The target is an ArsR family transcriptional regulator from unclassified Candidatus Bathyarchaeota.

Target sequence: MFLKQLSKEKRNILELLWRMNRPVDLEKIVQETGLKTRSIIVHLSTLKKMGYVSMTDEGLYSVTDKGKEALGLSKIDRDLAIRLLSKVPQERAFHFYIEVDKPLMVSADSLTDFYEKIQNIDVKSIEFHTLRRDFELWIHFLGDVELAKRLRAFRESNLTGEELRRKIYEAVKSRCEELQRIVSSPLKAQS

Starting minibinder sequence: LEELKRKLARLSAEFVATFMAWMANLKDDKLASRLFAKADDLLDQKDVVRSQIGEAKIREARNQ

This is the structural model for those sequences.
Amino acid sequence: MFLKQLSKEKRNILELLWRMNRPVDLEKIVQETGLKTRSIIVHLSTLKKMGYVSMTDEGLYSVTDKGKEALGLSKIDRDLAIRLLSKVPQERAFHFYIEVDKPLMVSADSLTDFYEKIQNIDVKSIEFHTLRRDFELWIHFLGDVELAKRLRAFRESNLTGEELRRKIYEAVKSRCEELQRIVSSPLKAQS
Amino acid sequence: LEELKRKLARLSAEFVATFMAWMANLKDDKLASRLFAKADDLLDQKDVVRSQIGEAKIREARNQ
């Protein structure tokens, strides 16, 4: 079983748990997948045995680090975290537009600079770049696959306006804080 | 595992080049659309390879 690819339904459950980014109960998983409750119970039991999913005493499920690795979302080591937090040259910086030929004359040269700029720029710029997938592409270019996929999930949820701004801001800021903890914890990188 | 890592590196280099070309040609709608589509396809290919790498790493950890 470990040597075989996950079934589509098991992979979908794992991706759902990753996307929710918080522990969720069985009823939420049933609601979001549309699968029969009995099928989901069996899938979750298998995913728990594989070490891909954990459950709290209250019956809340979440994806484990091993589960994320099976999705291709590898742990970020210290060297990668340092690179992801680094400033890039201006030619590789993100340049904000409101429309195709209407630049805002604002740029972000790091993930930290990016979430700070997201907090204050015209929300039309955020919607424009989100619809075009510009943020996702740039973050992929920087090398943060998991963060880029979080922004993809926001676009696929059809978020707009200030809710979209808040979600992007919070995701990028939280990611930067996570990366900084990795940089500051060399003992954990060795284990 | 090493062959998969080399494939990912090749795809990543091609993605970077395609992304830089896309950024440089945003005013040419036809070219920008083609470059974006190529970049997106490269990202899909990279996702497949990353998943394969993840499975290989899990397999190797169990053999230890």

All structures and binding effects here are computed predictions, not laboratory measurements.

Problem: What does p.Phe19Ile do in the binder's first helix?

Solution: The variant ranks worse than the start. Phe19 rests against target Leu137, Trp138 and Phe141, a patch that may need a broad ring, but the variant cannot be placed reliably.

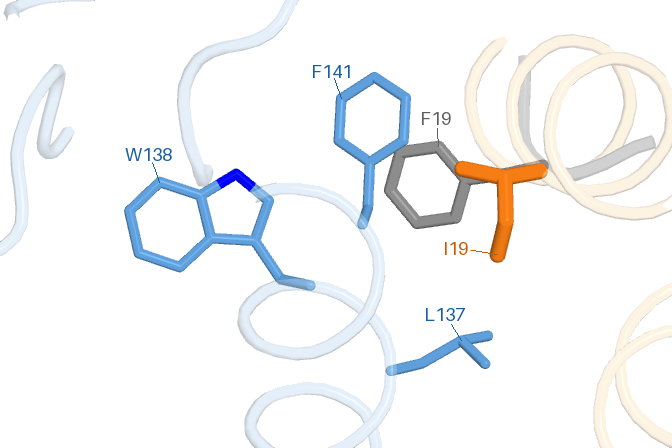
p.Phe19Ile, with the old side chain gray, the new orange, and target Leu137, Trp138 and Phe141 blue. Each close-up shows one of several predicted models, with close polar atoms joined by dashes; the text follows the consensus of the predictions, so the two can differ.

Problem: How does p.Ile58Glu fare in the second helix?

Solution: It is expected to hurt. Ile58 lies against target Tyr52 and Lys66. A charge may suit this packing role poorly, though the new binding arrangement is uncertain.

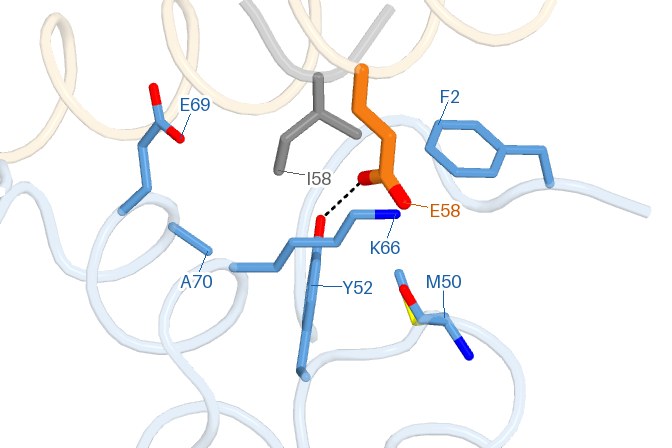
p.Ile58Glu near target Tyr52, Lys66 and Glu69.

Problem: What about p.Asp47Tyr in the same helix?

Solution: The ranking hardly moves, so the start is retained. A salt bridge to target Lys149 gives way to packing against target Val145, Lys149 and Arg152, perhaps an even trade.

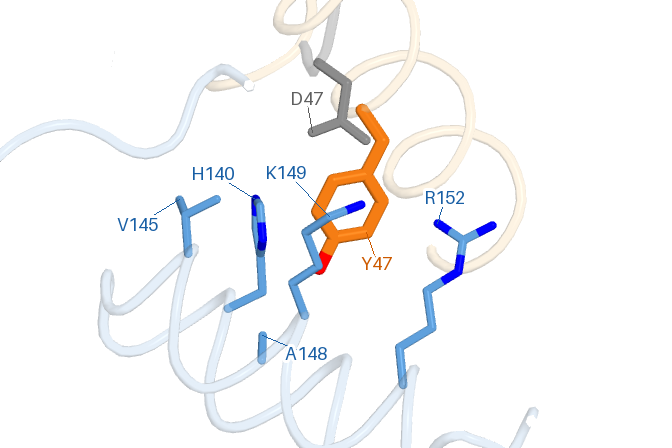
p.Asp47Tyr with target Val145, Lys149 and Arg152.

Problem: What follows from p.Phe36His, also in the second helix?

Solution: This is a far better predicted binder and becomes the best design so far. Phe36 leans on target Arg133 and Leu137. Histidine packs against target Arg132 and Leu137 and hydrogen-bonds to target Asp134 and the Arg132 backbone. A polar ring seems to suit this spot, even though binder Asp40 loses its salt bridge to target Arg133.

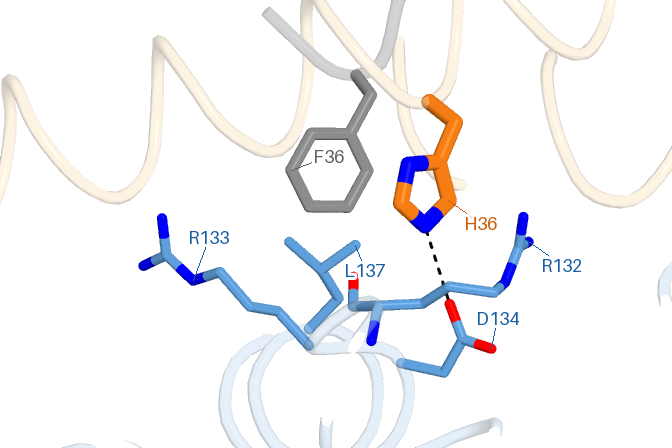
p.Phe36His among target Arg132, Arg133, Asp134 and Leu137.

Problem: With His36 in place, how does first-helix p.Trp22Asn compare?

Solution: It ranks far worse. Trp22 only grazes target Arg132 and Asp134, and asparagine makes no lasting contact. Binder Lys46 also loses its hydrogen bond to target His140, so the large ring may support the interface indirectly.

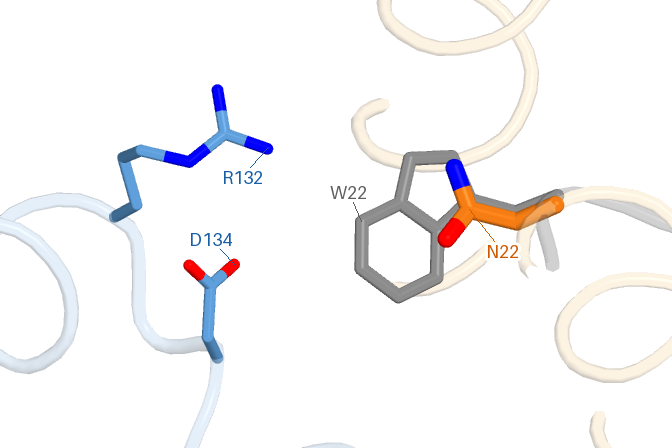
p.Trp22Asn beside target Arg132 and Asp134.

Problem: What does p.Leu26Ala do in the binder's loop?

Solution: It is expected to hurt greatly. A faint contact with target Tyr97 disappears, as does binder His36's packing against target Arg132. Leucine may help position the neighbouring helices.

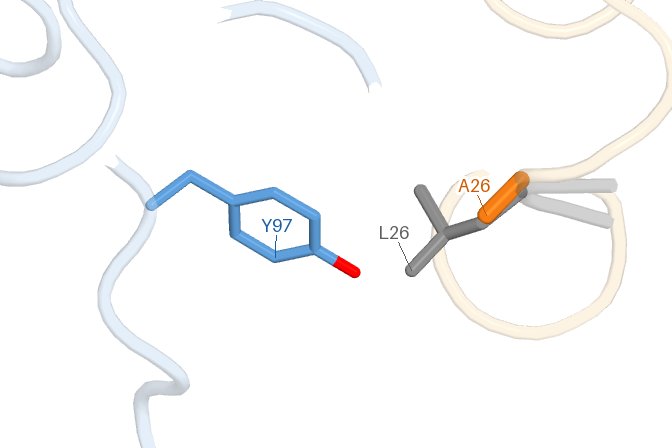
p.Leu26Ala with target Tyr97.

Problem: How does p.Phe15Ile fare in the first helix?

Solution: The result is a far poorer predicted binder. Phe15 spans target Leu137, His140 and Phe141, whereas isoleucine reaches only Phe141, and the binder shifts. The shorter, branched side chain apparently cannot cover this surface.

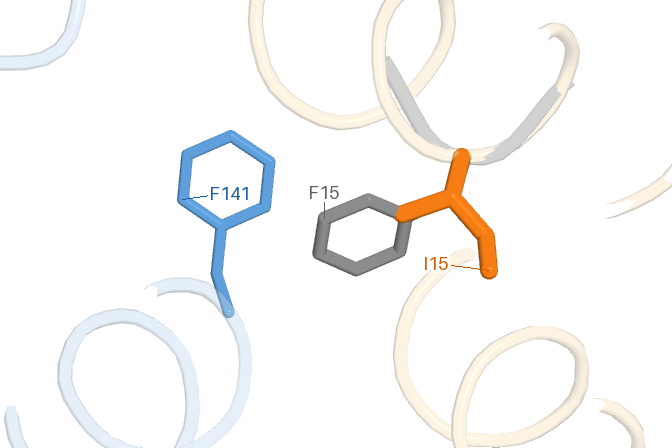
p.Phe15Ile by target Phe141, with the old binder overlaid on the new pose.

Problem: What happens with second-helix p.Asp47Gly?

Solution: The variant ranks far worse. Asp47 now forms a salt bridge with target Arg152, and glycine offers no stable contact. Since tyrosine is tolerated in the starting design, the missing side chain or a loosened helix may matter more than charge.

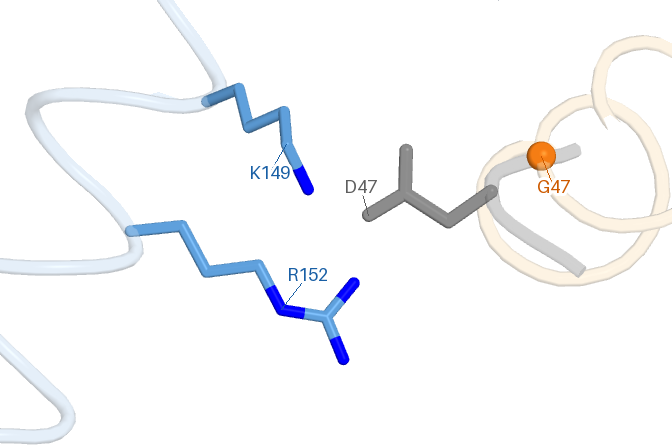
p.Asp47Gly near target Lys149 and Arg152.

Problem: And p.Arg50Lys, a turn further along?

Solution: This mutation is expected to hurt badly. Arg50 lies against target Gly72 and Val145, while lysine merely brushes Val145. The binder moves, and its Ser51 loses a hydrogen bond to target Arg11. With charge preserved, arginine's reach and shape seem important.

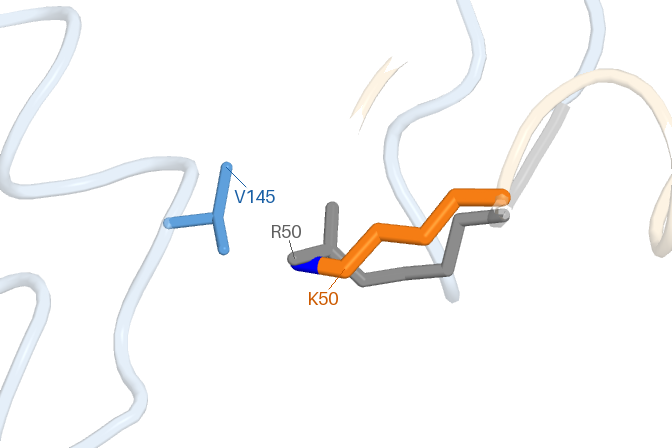
p.Arg50Lys by target Val145, with the old binder overlaid on the new pose.

Problem: How does p.Phe15Tyr compare?

Solution: It ranks worse. Tyrosine keeps the ring's packing partners and adds a hydrogen bond to the target's Leu137 backbone. However, binder Met20, His36 and Ala39 lose packing contacts, suggesting that accommodating the hydroxyl disturbs the wider fit.

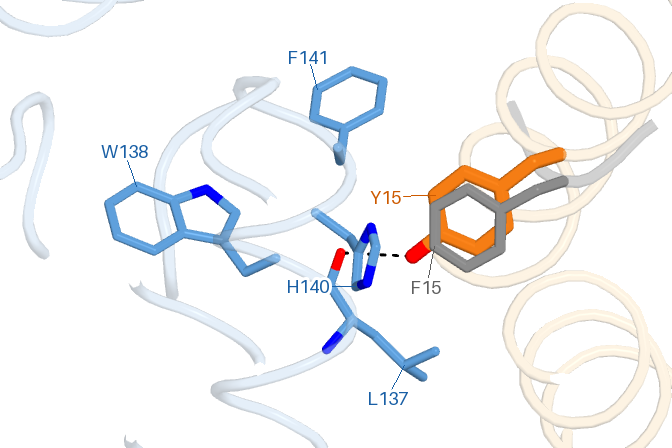
p.Phe15Tyr among target Leu137, Trp138, His140 and Phe141.

Problem: What does p.Phe19Tyr do, one turn away?

Solution: It is expected to help, and joins His36 in the best design so far. The ring still covers target Leu137, Trp138 and Phe141. Binder Trp22 gains packing against target Leu137, and binder Arg50 a hydrogen bond to target His140, so the benefit may be indirect.

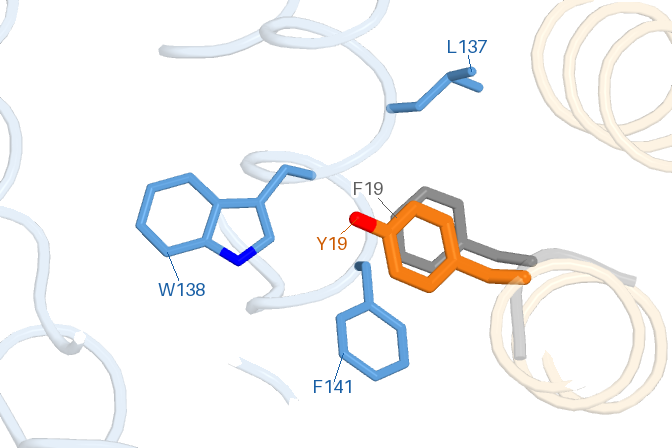
p.Phe19Tyr against target Leu137, Trp138 and Phe141.

Problem: What is the effect of p.His36Glu?

Solution: It makes a far poorer predicted binder. Glutamate trades histidine's hydrogen bonds and packing for a salt bridge to target Arg133, and the binder shifts. A carboxylate cannot donate hydrogen bonds and may be repelled by target Asp134.

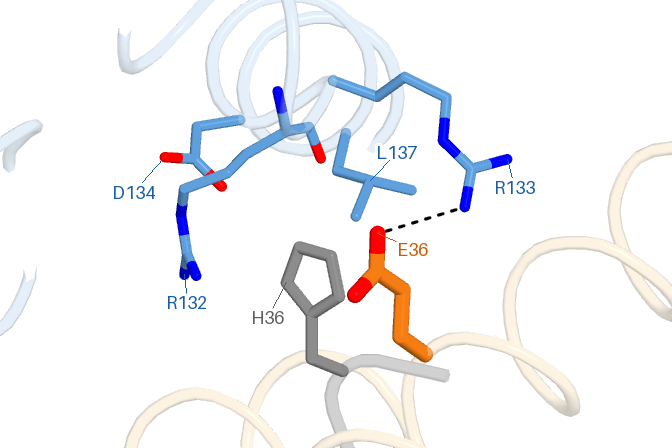
p.His36Glu with target Arg132, Arg133 and Asp134.

Problem: How does p.Leu26Tyr fare in the loop?

Solution: It ranks far worse. Leucine skims target Tyr97 and Asp101, while tyrosine settles more fully against Tyr97. These contacts do not explain the drop.

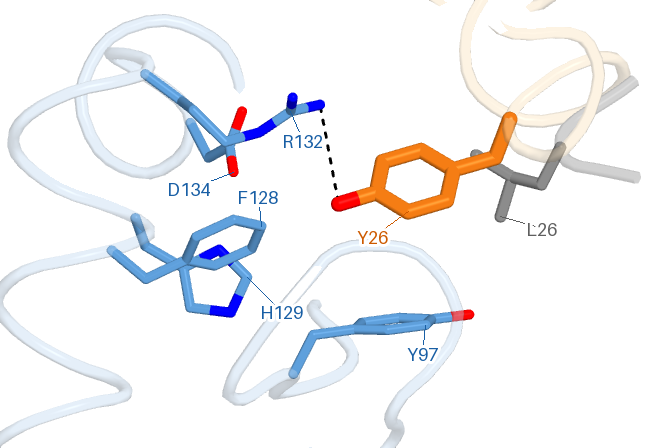
p.Leu26Tyr near target Tyr97, Phe128 and His129.

Problem: What about p.Arg62Gln, near the second helix's end?

Solution: Predicted binding is about the same, and the mutation is not kept. Arginine has no regular target partner and glutamine only grazes target Met50, consistent with a peripheral position.

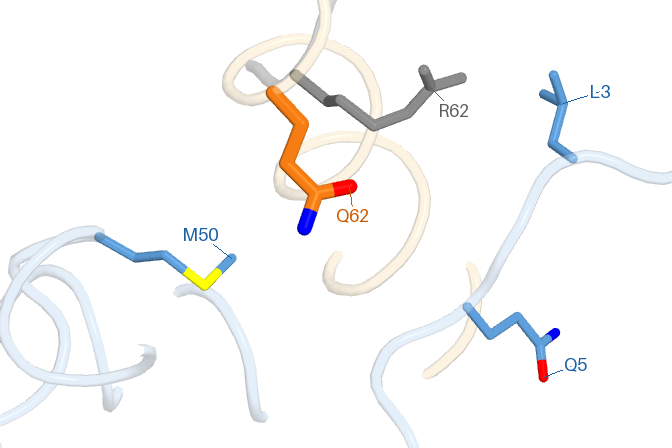
p.Arg62Gln with target Leu3, Gln5 and Met50.

Problem: What follows from first-helix p.Met20Ile?

Solution: The variant ranks about level, so Met20 stays. Methionine touches target Arg92 and Phe141, and isoleucine keeps only Phe141, suggesting that the arginine contact is dispensable.

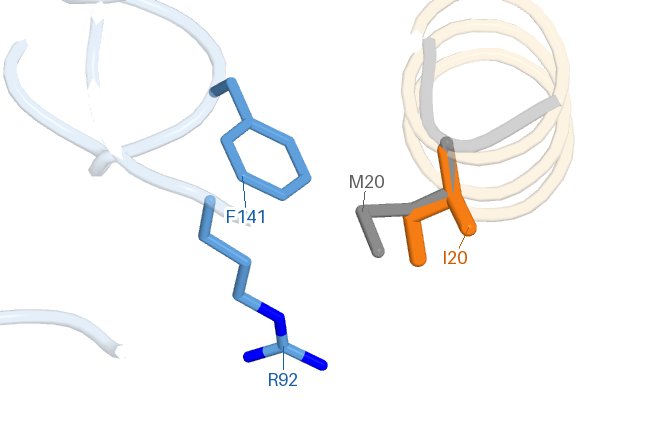
p.Met20Ile beside target Arg92 and Phe141.

Problem: What does p.Asp44Met do in the second helix?

Solution: It is expected to hurt. Asp44 forms salt bridges with target Arg133 and Arg152, whereas uncharged methionine finds no lasting partner. Negative charge probably suits this basic spot.

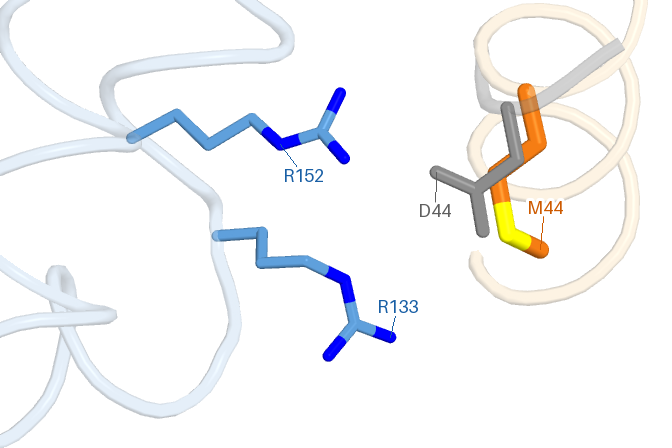
p.Asp44Met near target Arg133 and Arg152.

Problem: How does p.Asp40Ser compare, a turn earlier?

Solution: This variant is a better predicted binder and is carried forward. Aspartate lightly touches target Arg132, Arg133 and Leu137, and serine just brushes Arg133 and Leu137. Binder Leu43 gains packing against target Glu136, so a small neutral residue may let its neighbours settle closer.

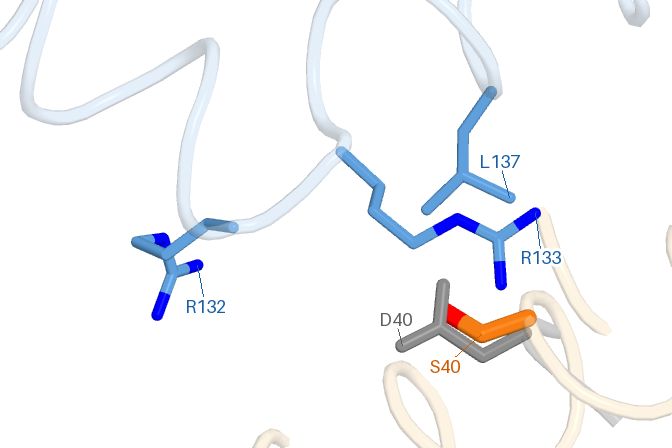
p.Asp40Ser with target Arg132, Arg133 and Leu137.

Problem: With Ser40 in place, what does p.Met20Asp do?

Solution: The ranking is essentially unchanged, and methionine is retained. Met20 now rests only on target Phe141. Aspartate keeps that contact and adds a salt bridge to target Arg92, perhaps offset by the cost of shedding water from the charges.

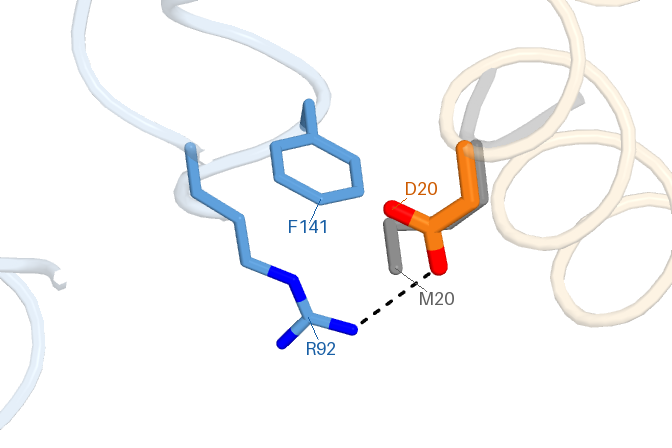
p.Met20Asp beside target Arg92 and Phe141.

The best design overall carries p.Phe19Tyr, p.Phe36His and p.Asp40Ser. It ranks far better than the start, and its interface is predicted with confidence.

Final sequence: LEELKRKLARLSAEFVATYMAWMANLKDDKLASRLHAKASDLLDQKDVVRSQIGEAKIREARNQ

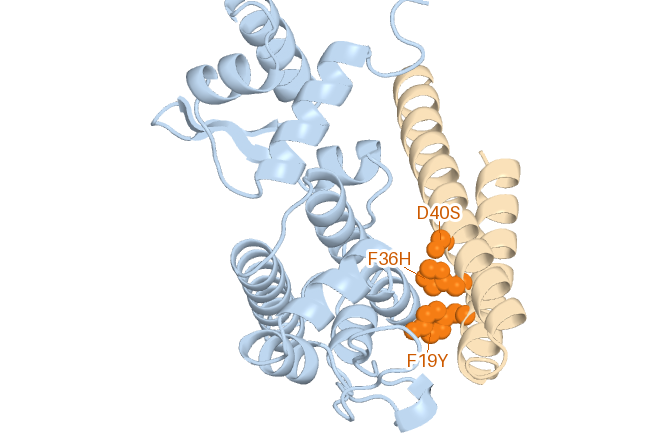
The final complex, with the target pale blue, the binder pale orange and the side chains changed by p.Phe19Tyr, p.Phe36His and p.Asp40Ser as orange spheres.

The predictions favor a binder that covers the target's Leu137, Trp138, His140 and Phe141 with aromatic rings: phenylalanine at 15 and tyrosine at 19. On the binder's second helix, they favor histidine at 36 for hydrogen bonds to target Arg132 and Asp134, a small neutral serine at 40, aspartate at 44 facing target Arg133 and Arg152, arginine at 50 against target Gly72 and Val145, and hydrophobic isoleucine at 58 against target Tyr52.

Binder Trp22 and Leu26 are best retained despite their modest contacts, while positions 20 and 62 tolerate the substitutions tried. The predictions disfavor isoleucine at 15 or 19, tyrosine at 15, glutamate at 36 or 58, methionine at 44, glycine at 47 and lysine at 50. An added hydrogen bond or salt bridge does not by itself improve predicted binding, especially when surrounding contacts are lost.